# A nanobody against VapC43, mutation by mutation

VapC43 is a putative bacterial ribonuclease. The site considered here spans several helices and neighboring loops, mixing nonpolar surface with charged side chains.

Target sequence: MSFGIDVNILLYASDRSSPWHEKASAFLQRCAAGSEVFCIAWVTAQSYLRMATHGSIFAQPLSADEAAGNVEALLALPHCRALWEDEGFWEVYR

Starting nanobody: QVQLVESGGGLVQVGGSLRLSCVVSGSDFSKYAVGWYRQAPGKRREMVADINSVGFTYYAGSVKGRFTISRDNAKKTSYLQMNNVKPEDTGVYYCRLEEEEDYWGQGTQVTVSS

Modelled complex:
């Protein structure tokens, strides 16, 4: 069974000042090192790009390129899948 | 044993570019974060850039937009591309592997001349 990554995991992993940073980072590292398929929903990626670049969320917001690069790094993993909302969760893994 | 070897340092003119490399041996490199730090004479060692095992990057404010960290897990190598360098970028640049214990390289000197 595959699972989806919550936007807060991505945000915490991107924010070194967050009290949840270490836990979120460790979780993503375990996902990357494991073999279980995990998914990033399109709305999660969009929310991440918007929030990670916003000054009210981060003391030092990411640039758009930095935030996009972080999402792309996860999607480059062979067992990470993008999930499109109009295709539904039935298209989680191919 | 874990070894980190930095290379690519040298003399570079203000506004120029330089690419540093850090080759790691003796570790499962892909599982751990890699960082670049620098130390100018009389100053504390400071973080410059960091890239975690999933590829997320972090930069000191003083280098954002000018420096780029990357990693090649197949070659067990991290790169620091330094563009538009400034005199304040002068210092010894160290590679750090964030395993259960921290491992550091010997450092490579970067000198920015006017």

Numbering runs sequentially along each chain, without an antibody scheme. Every structure and outcome here comes from a prediction, and binding has not been measured.

The starting binder engages mainly through CDR2, its second variable loop, with help from framework residue Lys64. Each step modifies the best design so far and is compared with it.

## Step 1: Phe56→Ile

Phe56→Ile in CDR2 is expected to hurt. The phenylalanine rests against target Ala13, Leu28, Asn70 and Leu74, whereas the variant has no reliable placement. Isoleucine is also hydrophobic, but may cover this mostly nonpolar patch less well than a ring.

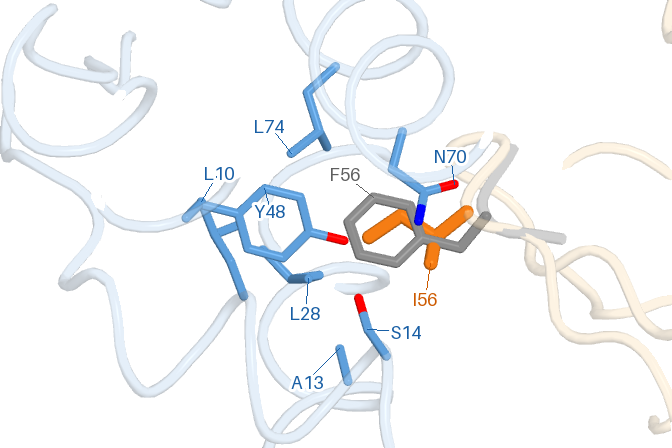
Phe56→Ile, with the old side chain gray, the new one orange, and target residues including Ala13, Leu28 and Leu74 blue. Each close-up shows one of several predicted models, with close polar atoms joined by dashes; the description keeps to bonds found in a majority of the models.

## Step 2: Asp50→Tyr

The calculation disfavors Asp50→Tyr, also in CDR2. Aspartate forms a salt bridge with target Arg16, which a bulky, neutral tyrosine cannot reproduce. The variant's position on the target is uncertain.

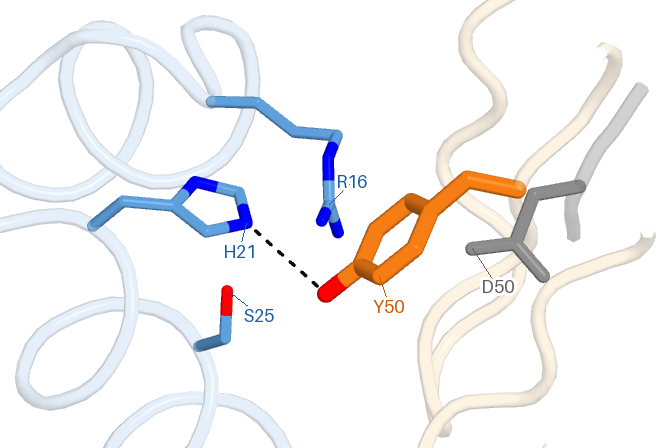
Asp50→Tyr beside target Arg16, His21 and Ser25.

## Step 3: Asp50→Ile

Asp50→Ile is expected to hurt, and no dependable complex emerges. Isoleucine and tyrosine differ in shape, but neither offers target Arg16 a negative charge, the likely shared problem.

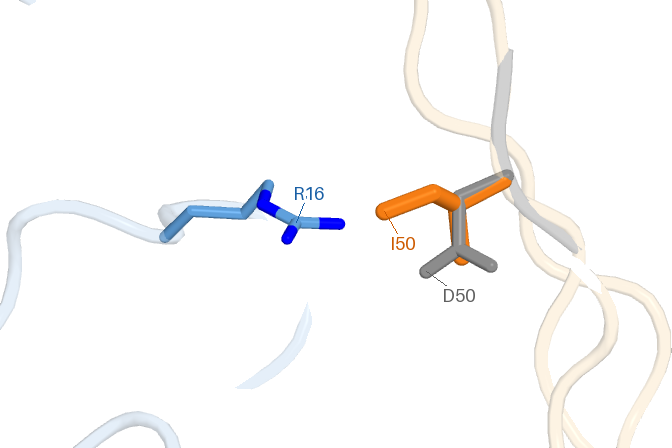
Asp50→Ile, overlaid on the earlier pose, with target Arg16.

## Step 4: Phe56→Tyr

Phe56→Tyr is disfavored. Although the ring survives, the binder is no longer placed with confidence. The added hydroxyl may be hard to fit or bury near target Leu28 and Leu74.

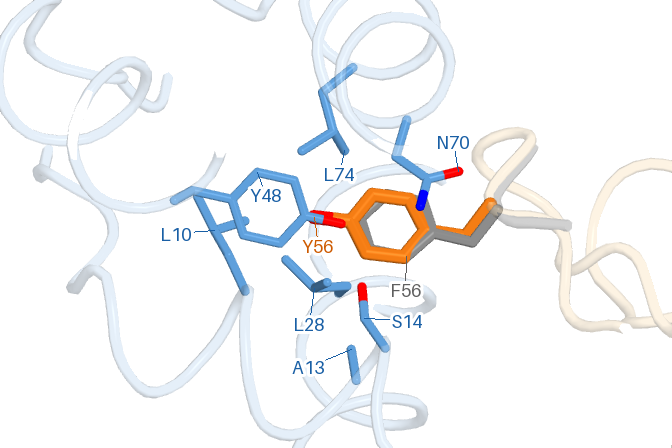
Phe56→Tyr among target Ala13, Leu28, Tyr48 and Leu74.

## Step 5: Ser53→Ile + Tyr58→Met

Together, the CDR2 mutations Ser53→Ile + Tyr58→Met are expected to hurt. Ser53 lies against target Gln29, while Tyr58 hydrogen-bonds to the backbone of target Ala13 and contacts Ser14, Arg16 and His21. The new contacts are unresolved. Methionine lacks both ring and hydroxyl, but either mutation could be responsible.

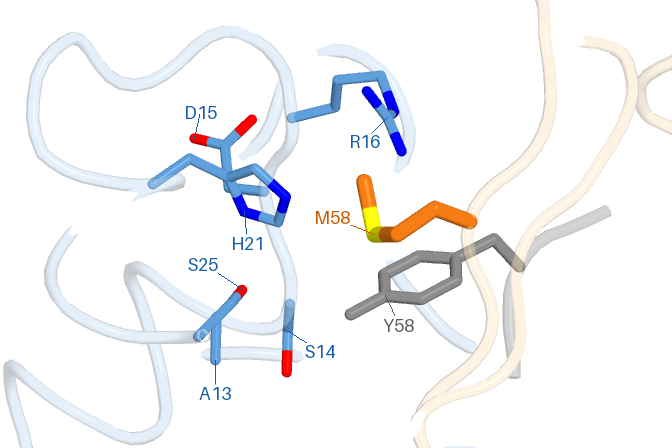
Tyr58→Met with target Ala13, Ser14, Arg16 and His21.

## Step 6: Tyr58→Glu + Tyr59→Thr

The calculation disfavors Tyr58→Glu + Tyr59→Thr and finds no trustworthy arrangement. Tyr59, in CDR2, only grazes target Glu66, so losing the well-connected Tyr58 seems the likelier cause, though the two are not separated.

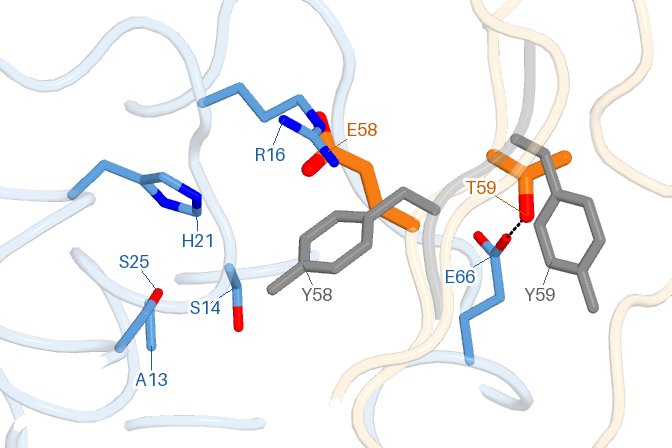
Tyr58→Glu + Tyr59→Thr with target Arg16, His21 and Glu66.

## Step 7: Phe56→Val

Phe56→Val is expected to hurt, leaving the binding geometry in doubt. Valine is smaller than isoleucine and probably cannot span the surface between target Ala13 and Leu74.

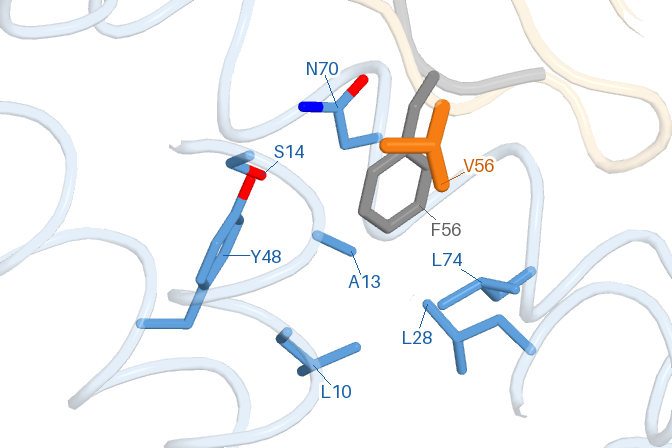
Phe56→Val near target Ala13, Leu28 and Leu74.

## Step 8: Phe56→Leu + Tyr58→Ser

The pair Phe56→Leu + Tyr58→Ser is disfavored. It removes the ring facing the target's leucines and the ring facing its Arg16 and His21, and no convincing interface remains. The cost cannot be assigned to either alone.

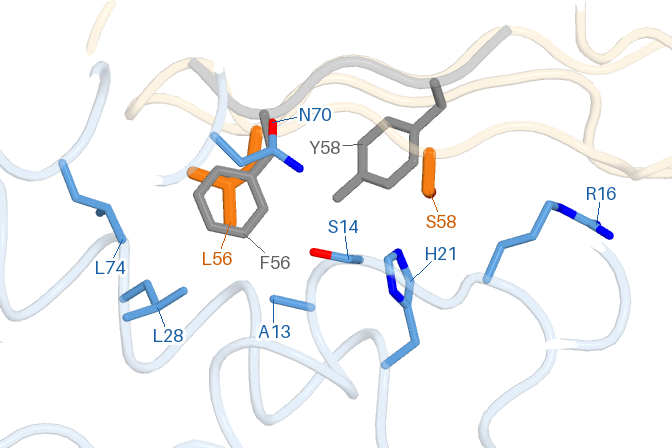
Phe56→Leu + Tyr58→Ser with target Arg16, His21, Leu28 and Leu74.

## Step 9: Phe56→Thr

The calculation disfavors Phe56→Thr and cannot place the variant reliably. Small, partly polar threonine plausibly offers the target's leucines too little nonpolar surface.

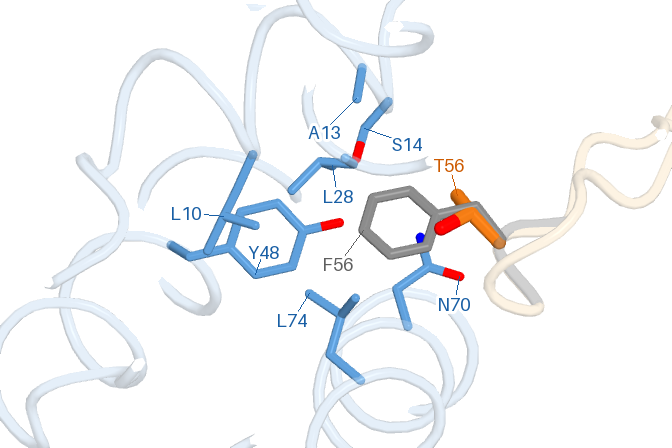
Phe56→Thr, superimposed on the earlier pose, near target Leu28, Asn70 and Leu74.

## Step 10: Phe56→Gln

Phe56→Gln is expected to hurt, and its contacts are uncertain. Glutamine has reach, but its polar amide probably suits the patch poorly. The starting nanobody remains the best design so far.

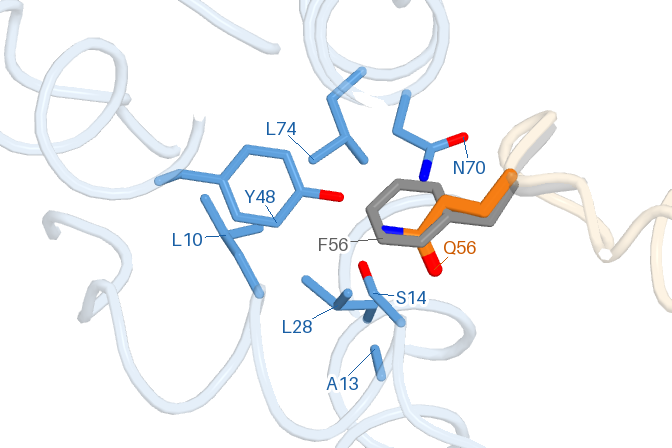
Phe56→Gln, overlaid on the earlier pose, near target Ala13, Leu28 and Asn70.

## Step 11: Ala33→Asp + Glu98→Asp

Ala33→Asp + Glu98→Asp, in CDR1 and CDR3 respectively, is expected to help, and both mutations are carried forward. Neither position consistently touches the target before or after, but binder Asp50 now packs against its salt-bridge partner, target Arg16. The effect may be indirect, and the contacts do not show which mutation matters.

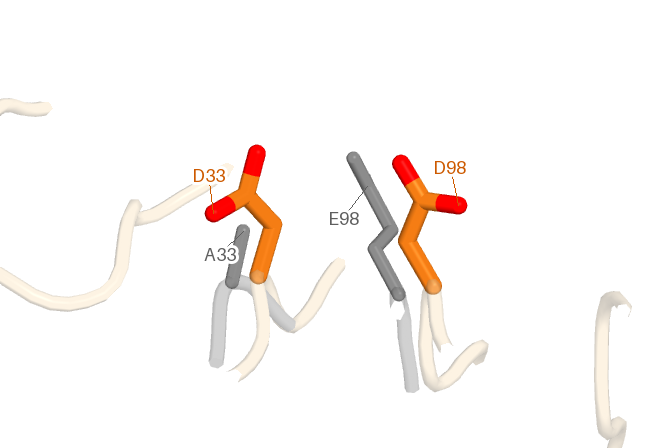
Ala33→Asp + Glu98→Asp, with no target residue near enough to draw.

## Step 12: Gly55→Ala

Gly55→Ala in CDR2 is strongly disfavored. Glycine just brushes target Asn70 and Ala73, yet adding a methyl group leaves no reliable pose. Space may be tight, or the loop may need backbone angles that glycine adopts more easily.

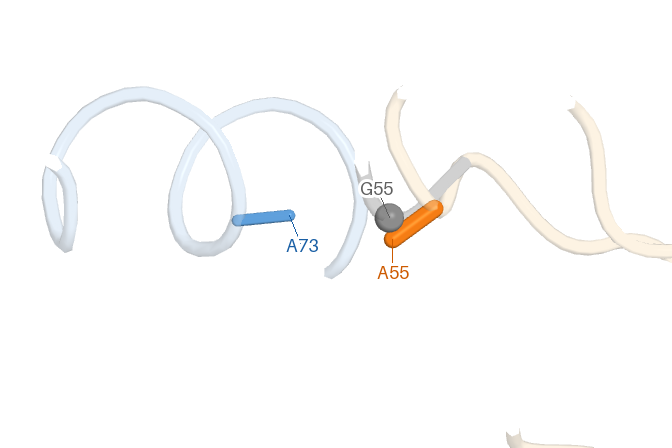
Gly55→Ala beside target Ala73.

## Step 13: Phe56→His + Tyr59→Lys

Phe56→His + Tyr59→Lys is expected to hurt greatly. Tyr59 by now leans on target Glu66, and lysine could in principle pair with that acid, but the variant's placement is unclear. Earlier steps cast suspicion on losing Phe56, without clearing the lysine.

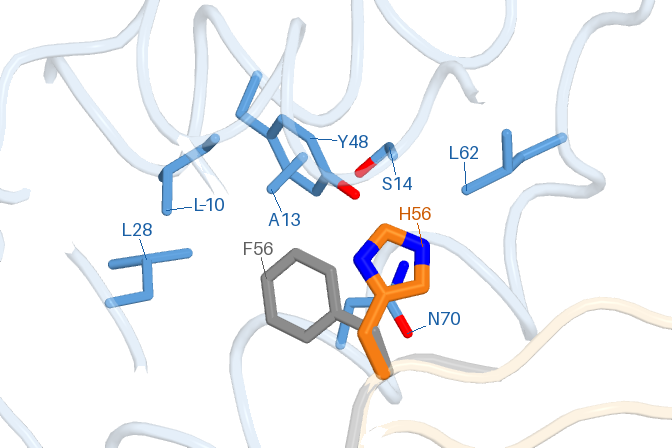
Phe56→His, set onto the earlier pose, with target Ala13, Leu28 and Asn70.

## Step 14: Asn52→Asp

The calculation favors Asn52→Asp in CDR2, which joins the best design so far. Neither side chain makes a lasting target contact, and a backbone hydrogen bond from binder Lys31 to target Gln29 disappears. The contacts do not explain this gain.

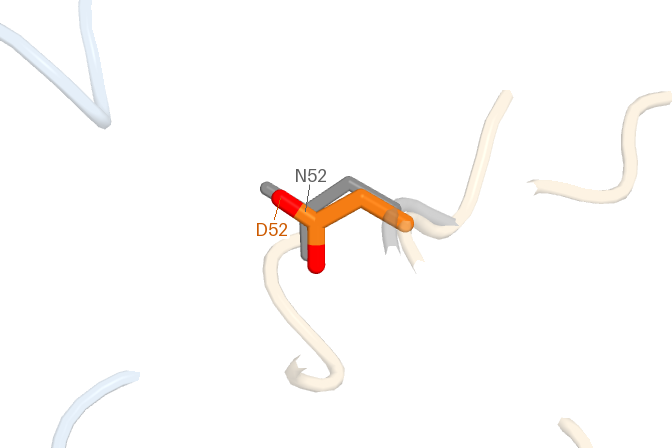
Asn52→Asp, with no target residue within drawing range.

## Step 15: Asp33→Thr + Phe56→Pro

Asp33→Thr + Phe56→Pro is heavily disfavored, with no credible complex. Asp33 at this point only skims target Gln29. Proline removes the ring from the nonpolar patch and constrains the backbone, making it the likelier cause, though threonine may contribute.

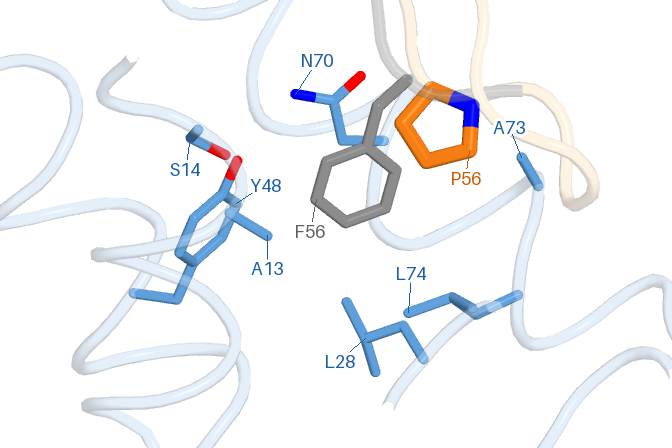
Phe56→Pro among target Leu28, Asn70, Ala73 and Leu74.

## Step 16: Tyr59→Arg

Tyr59→Arg is expected to help and is kept. Where tyrosine simply lies against target Glu66, arginine forms a salt bridge with it. A long, positively charged side chain complements that acid, which probably accounts for the gain.

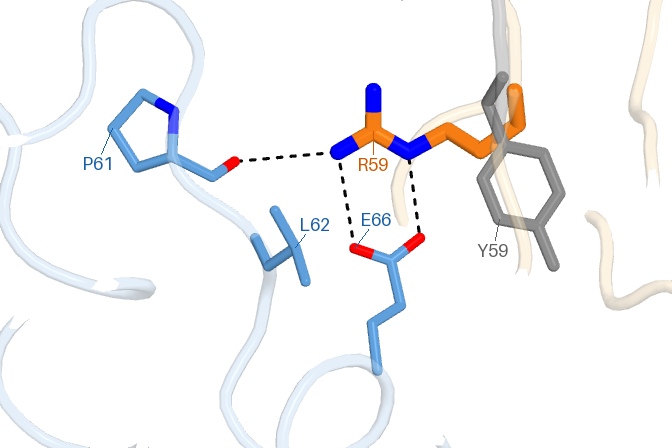
Tyr59→Arg with target Pro61, Leu62 and Glu66.

## Step 17: Ser53→His + Arg59→Phe

The calculation strongly disfavors Ser53→His + Arg59→Phe. Histidine settles against target Gln29, which serine now scarcely reaches, while phenylalanine trades the salt bridge to target Glu66 for simple packing. The lost charge pair is a plausible cause, though histidine's effect is not isolated.

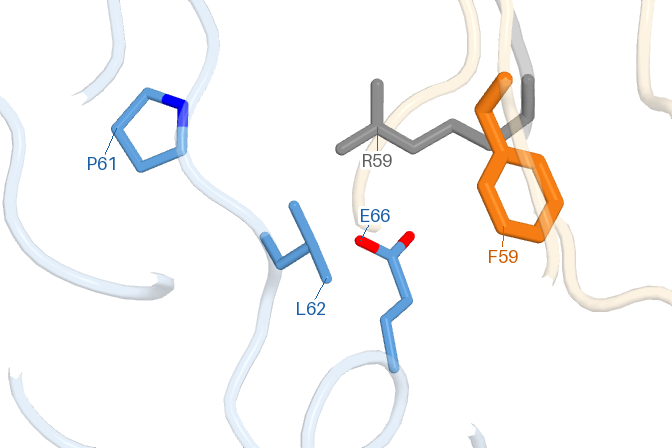
Arg59→Phe beside target Pro61, Leu62 and Glu66.

## Step 18: Asp50→Glu

Asp50→Glu is expected to make little difference, so aspartate stays. Glutamate loses the packing against target Arg16 but keeps the salt bridge. Alongside the tyrosine and isoleucine results, this suggests that charge matters more here than exact length.

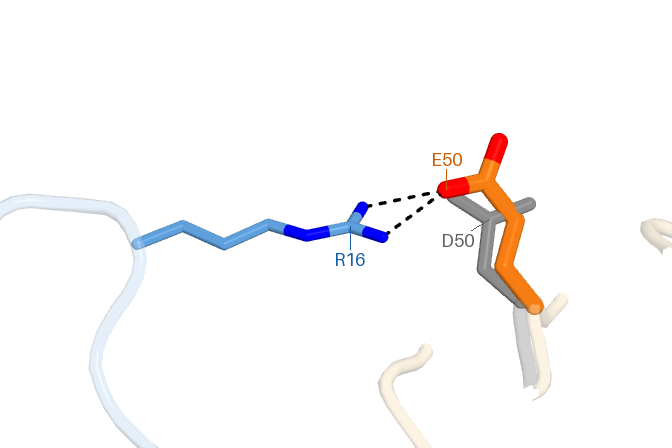
Asp50→Glu facing target Arg16.

## The final design

The best design overall comes from step 16 and carries Ala33→Asp + Asn52→Asp + Tyr59→Arg + Glu98→Asp. It is strongly favored over the start, and its interface is predicted with confidence.

Final sequence: QVQLVESGGGLVQVGGSLRLSCVVSGSDFSKYDVGWYRQAPGKRREMVADIDSVGFTYRAGSVKGRFTISRDNAKKTSYLQMNNVKPEDTGVYYCRLDEEEDYWGQGTQVTVSS

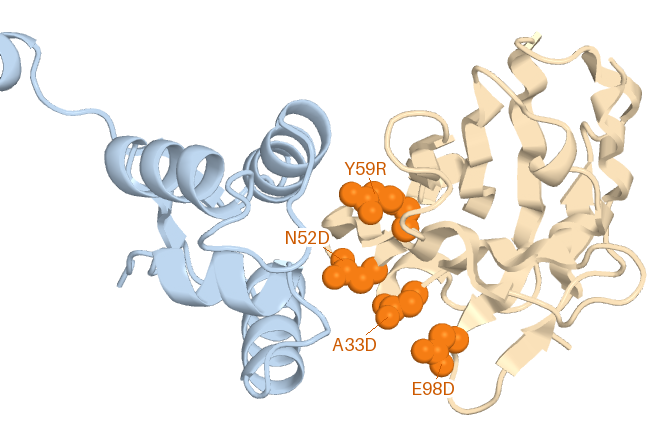
The final complex, with the target pale blue, the binder pale orange, and side chains that differ from the start as orange spheres.

## What this target wants from a binder

The predictions favor an interface carried by CDR2, with phenylalanine at binder position 56 against target Ala13, Leu28, Asn70 and Leu74. They also favor complementary charges: aspartate or glutamate at 50 for target Arg16, and arginine at 59 for target Glu66.

Binder Tyr58 appears worth keeping for its ring and its hydrogen bond to target Ala13, although it is only ever changed alongside another residue. In the model, binder Val54 also meets target Gln29 and Ala32, Thr57 makes a backbone hydrogen bond to target Asn70, and Lys64 bonds to the backbone of target Pro61. Aspartate is favored at binder position 52, and jointly at 33 and 98, for unclear reasons.

The calculations argue against replacing Phe56, even with tyrosine, putting a bulky neutral residue at 50, or adding even a methyl group to Gly55.